The target is a protein annotated as containing the DNA-binding domain of a methylated-DNA–protein-cysteine S-methyltransferase. Its site combines a helix bearing Glu32 and Leu33, the adjoining loop leading to Pro38 and Arg39, and a second helix around Pro104 to Leu114.

Target sequence: MRADAAWLRRAVAAVVALVPPGRVVSYGDVAELLGVGPRQVGAIMAAGPEPGAAQLPWWRVTNAAGTLPVHLLDEAVAHWRAEGTTLRRDNRGVAIRTRRADLPALADAAEAMLGPLPGGTGLHRTDGSNT

Starting antibody Fv: VH: EVQLVQSGPELKKPGASVKVSCKASGYTFSSGGINWVRQAPGQGLEWMGWIHTTFSQTTYADDFKGRFVFSLDTSVSTAYLQISSLKAEDTAVYYCERGMFFGNWGQGTLVTVSS VL: DIQVTQSPSSLSASVGDRVTITCITSTDVESYLNWYQQKPGKVPKLLISGASTLQPGVPSRFSGSGSGTDFTLTISSLQPEDVATYYCLQYIDLPFTFGQGTKVEIK

Binder residues carry H: (heavy chain) or L: (light chain), target residues have no prefix, and numbering is sequential along each chain. All structures and binding effects here are computed and await experimental testing.

## Step 1: H:Gly33 and H:Phe102

Predicted binding verdict, H:p.Gly33His with H:p.Phe102His: greatly worsened. In the parent sequence, here the starting design, H:Gly33 in CDR-H1 grazes Glu32 and H:Phe102 in CDR-H3 rests against it. The variant cannot be placed reliably. A ring replacing glycine may crowd the helix, although either replacement could be responsible.

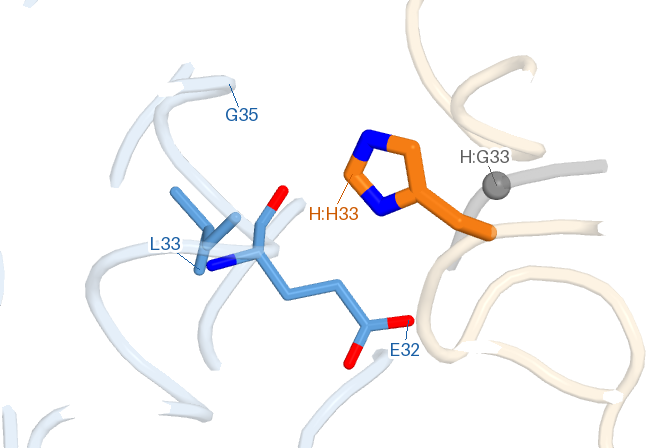
H:p.Gly33His near Glu32, Leu33 and Gly35, with the old side chain gray, the new one orange and target residues blue. Here and below, any dashes link polar atoms that lie close in one sampled model; the text goes by what most predictions agree on, which may be fewer bonds.

## Step 2: H:Ser31, H:Gly33 and L:Tyr91

If the binder takes on H:p.Ser31Lys, H:p.Gly33Phe and L:p.Tyr91Asp, its predicted engagement is severely impaired. Originally H:Ser31 lies against Pro104, and L:Tyr91 brushes Pro38. No dependable complex emerges. Bulk at H:33 is again suspect, but two new charges confound the comparison.

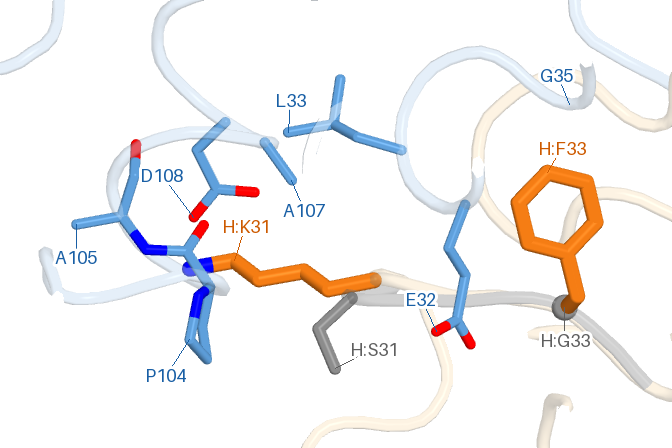
H:p.Ser31Lys and H:p.Gly33Phe overlaid on the earlier pose, near Glu32, Leu33 and Pro104.

## Step 3: H:His52, H:Thr58 and L:Tyr32

The H:p.His52Tyr, H:p.Thr58Tyr, L:p.Tyr32Leu variant is predicted to bind far less strongly. H:His52 in CDR-H2 had hydrogen-bonded to the backbone of Glu32 and Leu33, H:Thr58 had skimmed Met1, and L:Tyr32 had covered Pro38. The new arrangement is uncertain, but the longer tyrosine may not reproduce histidine's fit, and leucine offers proline no aromatic face.

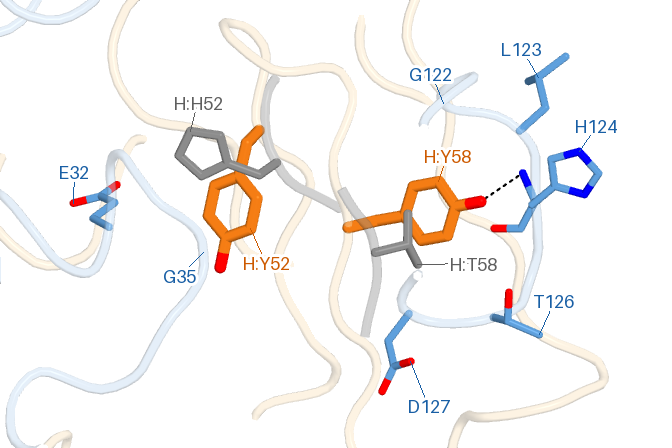
H:p.His52Tyr and H:p.Thr58Tyr with Glu32, Gly35, Leu123 and His124.

## Step 4: H:Thr28

The computed verdict on H:p.Thr28Tyr is sharply reduced binding. The threonine in CDR-H1 sits against Pro104, and this replacement alone leaves the model without a trustworthy complex. The spot seemingly suits a compact side chain better than a large ring.

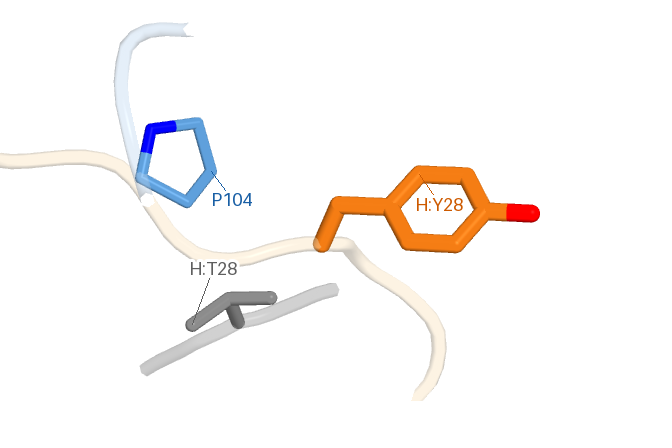
H:p.Thr28Tyr overlaid on the earlier pose beside Pro104.

## Step 5: L:Tyr91 and L:Ile92

Predicted binding verdict, L:p.Tyr91Ser with L:p.Ile92Leu: much worsened. In CDR-L3, L:Tyr91 lightly meets Pro38, while L:Ile92 leans on Arg39 and shares a backbone hydrogen bond with it. The variant's position is unresolved. Leucine has the same backbone groups, so an altered loop shape is one possible cause. The parent sequence is still the starting design.

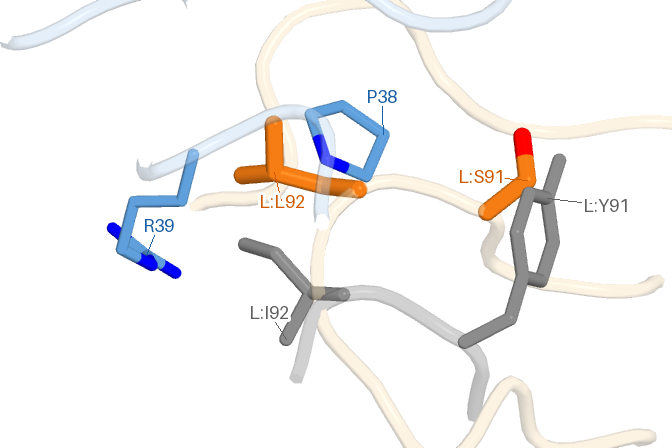
L:p.Ile92Leu and L:p.Tyr91Ser beside Pro38 and Arg39.

## Step 6: H:Ser30, H:Gly33 and H:Ser56

With H:p.Ser30Asn, H:p.Gly33Ala and H:p.Ser56Asn, modelled engagement is enhanced. H:Asn30 hydrogen-bonds to Asp108, which the shorter serine only grazed. H:Ala33 gains a backbone hydrogen bond to Glu32, suggesting room for a methyl group where rings may not fit. H:Asn56 gives up serine's hydrogen bond to the Leu123 backbone and retains only faint contacts. Individual contributions cannot be separated, and all three enter the parent sequence.

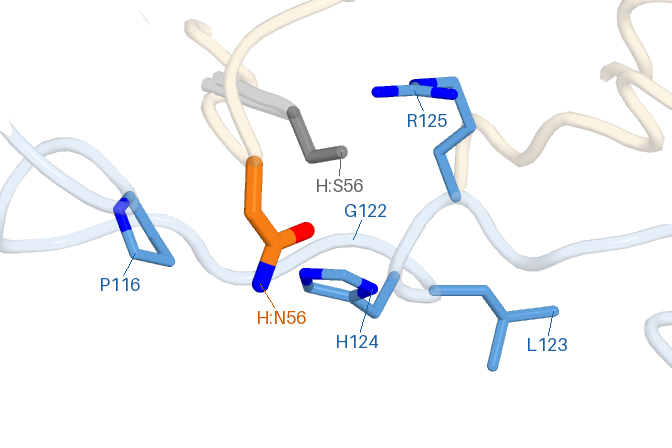
H:p.Ser56Asn near Pro116, Leu123, His124 and Arg125.

## Step 7: H:Phe55 and H:Phe101

The H:p.Phe55Leu, H:p.Phe101Val variant is expected to bind much less strongly. H:Phe55 in CDR-H2 spans Leu33, Leu34, Ala110, Glu111 and Leu117, whereas leucine keeps only Leu34 and Leu117. H:Val101 loses phenylalanine's contacts with Gly28 and Glu32, and the binder moves. The smaller side chains probably cover too little surface.

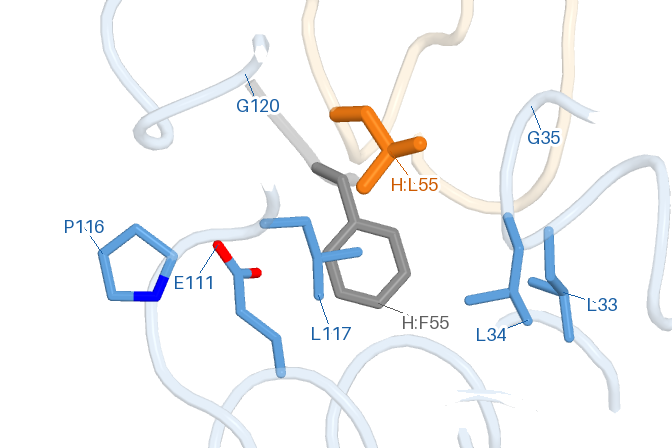
H:p.Phe55Leu among Leu33, Leu34, Glu111 and Leu117.

## Step 8: H:Ala33 and H:Gly99

The computed verdict on H:p.Ala33Gly with H:p.Gly99Arg is greatly reduced binding. Restoring glycine loses the backbone hydrogen bond to Glu32. H:Arg99 in CDR-H3 presses against that glutamate, which glycine had only brushed, and the binder repositions. Lost anchoring, added bulk or both may be responsible.

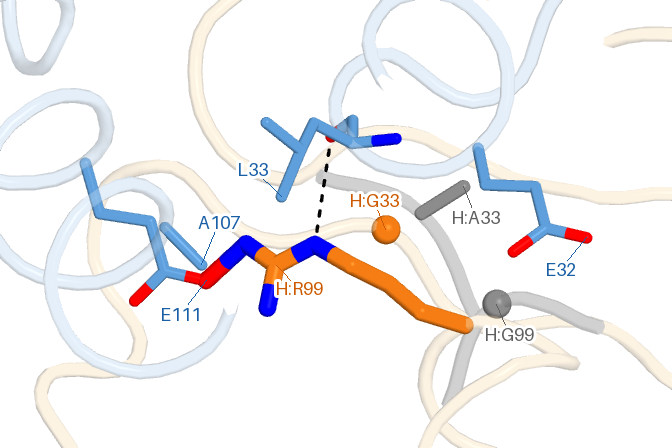
H:p.Gly99Arg and H:p.Ala33Gly near Glu32 and Leu33, with the old binder overlaid on the new pose.

## Step 9: H:Phe55 and H:Phe101

Predicted binding verdict, H:p.Phe55Leu with H:p.Phe101Leu: greatly worsened. H:Leu55 reaches just Leu34 and Leu123, while H:Leu101 leaves Gly28 and Glu32 and merely skims Arg100. H:Ala33 gains contact with Glu32, apparently without compensating. Hydrophobicity alone seems insufficient, though this step and step 7 share H:Leu55 and cannot show which ring matters more.

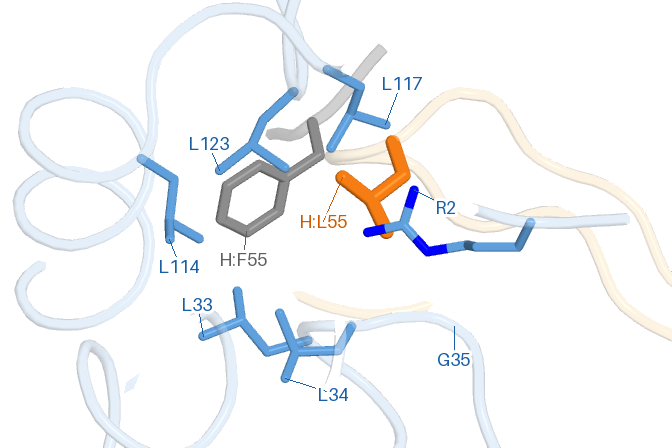
H:p.Phe55Leu near Leu33, Leu34, Leu117 and Leu123.

## Step 10: H:Gly32

If the binder takes on H:p.Gly32Asn, its predicted engagement is enhanced. Glycine's glancing contact with Glu32 becomes a hydrogen bond, and an amide is a natural donor for a carboxylate. As the binder resettles, H:Ala33 nestles against Glu32, H:Thr54 meets Leu33 and the H:Phe55 backbone bonds to Glu111, while H:His52 loses its bond to the Glu32 backbone. This single replacement earns the credit and joins the parent sequence.

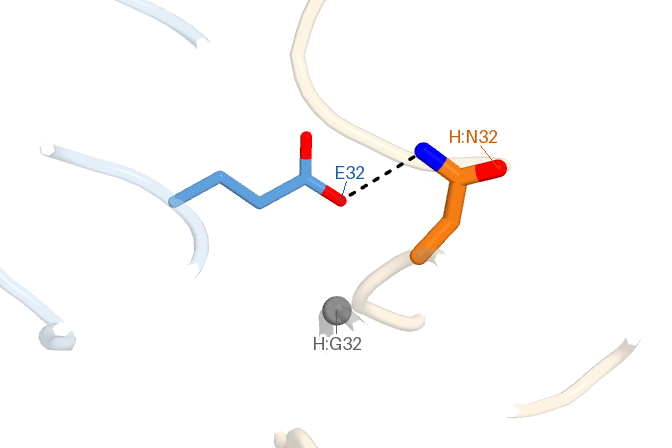
H:p.Gly32Asn beside Glu32.

## Step 11: H:Thr58 and H:Phe102

The H:p.Thr58Pro, H:p.Phe102Leu variant is predicted to bind more strongly. Proline loses the backbone hydrogen bond that H:Thr58 now makes to Arg2, and neither residue at H:102 holds a lasting target contact. The binder shifts, surrendering the H:Thr54 contact and H:Phe55 bond just gained. The contacts do not explain the improvement. Both replacements are carried forward.

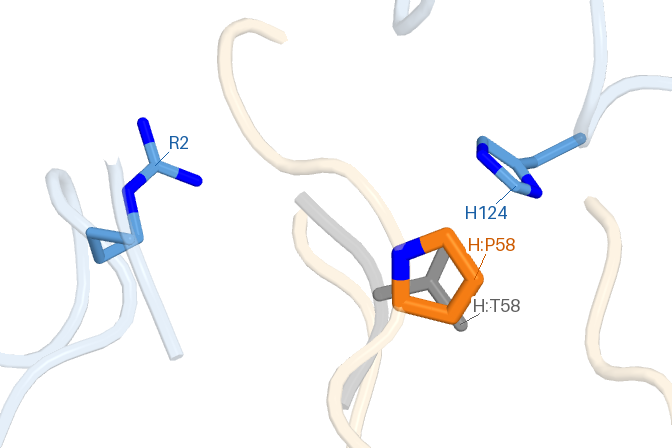
H:p.Thr58Pro with Arg2 and His124.

## Step 12: H:Gln57

The computed verdict on H:p.Gln57Arg is essentially unchanged binding. This CDR-H2 residue trades contact with Gly120 for Leu117, and H:Thr54 regains Leu33. The added charge finds no salt-bridge partner, which may explain the lack of benefit. The parent sequence keeps glutamine.

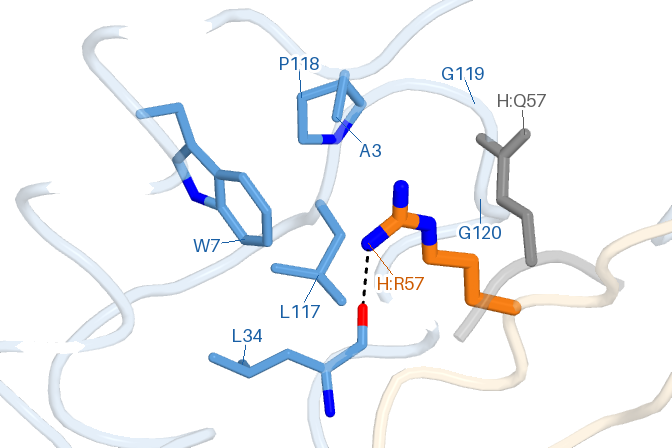
H:p.Gln57Arg near Leu117, Pro118, Gly119 and Gly120.

## Step 13: H:Thr53 and H:Gly99

Predicted binding verdict, H:p.Thr53Gln with H:p.Gly99Arg: worsened. Neither residue at H:53 engages the target consistently. H:Arg99 forms a salt bridge with Glu32, but the binder moves, H:Thr54 picks up Leu33, and neighboring H:Met100 loses its backbone hydrogen bond to Glu32. As in step 8, arginine may disturb the fit around this glutamate, although it is never tested alone.

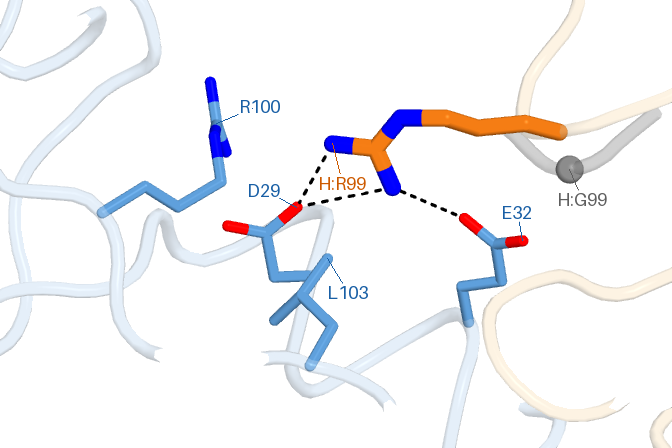
H:p.Gly99Arg near Asp29, Glu32, Arg100 and Leu103.

## Step 14: H:Pro58

With H:p.Pro58Gln, modelled engagement is roughly preserved. Neither side chain maintains a target contact, though the binder adjusts so that H:Thr54 meets Leu33 and H:Met100 meets Ala31. Proline thus seems inessential to the gain in step 11, but it stays in the parent sequence.

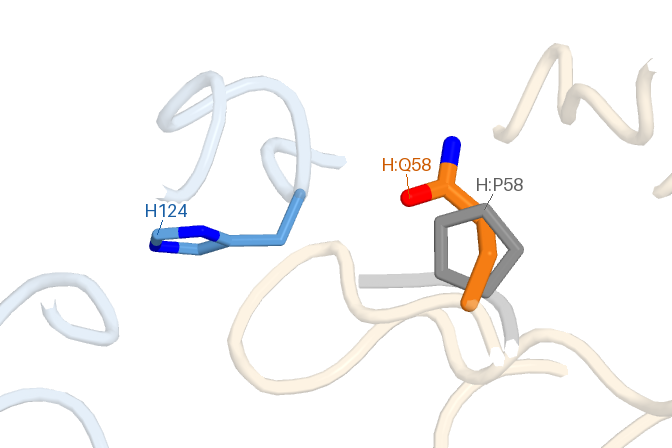
H:p.Pro58Gln with His124.

## The resulting design

The best design comes from step 11 and carries H:p.Ser30Asn, H:p.Gly32Asn, H:p.Gly33Ala, H:p.Ser56Asn, H:p.Thr58Pro and H:p.Phe102Leu. It is predicted to bind far better than the starting design, with a confidently modelled interface.

Final sequence: VH: EVQLVQSGPELKKPGASVKVSCKASGYTFNSNAINWVRQAPGQGLEWMGWIHTTFNQPTYADDFKGRFVFSLDTSVSTAYLQISSLKAEDTAVYYCERGMFLGNWGQGTLVTVSS VL: DIQVTQSPSSLSASVGDRVTITCITSTDVESYLNWYQQKPGKVPKLLISGASTLQPGVPSRFSGSGSGTDFTLTISSLQPEDVATYYCLQYIDLPFTFGQGTKVEIK

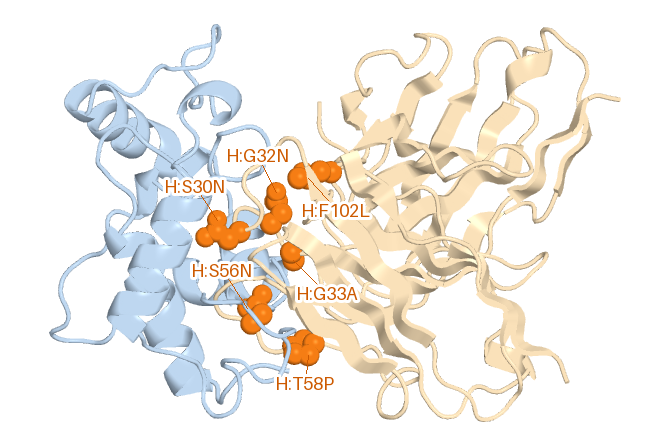
The final complex, with the target pale blue, the binder pale orange and side chains differing from the start as orange spheres.

## What the target wants

The predictions favor neutral hydrogen bonding around Glu32, supplied by H:Asn32 and the backbones of H:Ala33 and H:Met100, with H:Trp50 and H:His52 lying alongside. On the second helix, they favor compact H:Thr28 and H:Ser31 against Pro104, an amide at H:30 for Asp108, and the broad ring of H:Phe55 reaching between the helices. The unchanged light chain holds Pro38 with L:Tyr32, and Arg39 with backbone bonds from L:Asp28 and L:Ile92 and a salt bridge from L:Asp93. H:57 and H:58 tolerate some variation.

The predictions disfavor tyrosine at H:28 and, on evidence from combined replacements only, rings at H:33, arginine at H:99, altering L:Tyr91, and shrinking H:Phe55 and H:Phe101 together.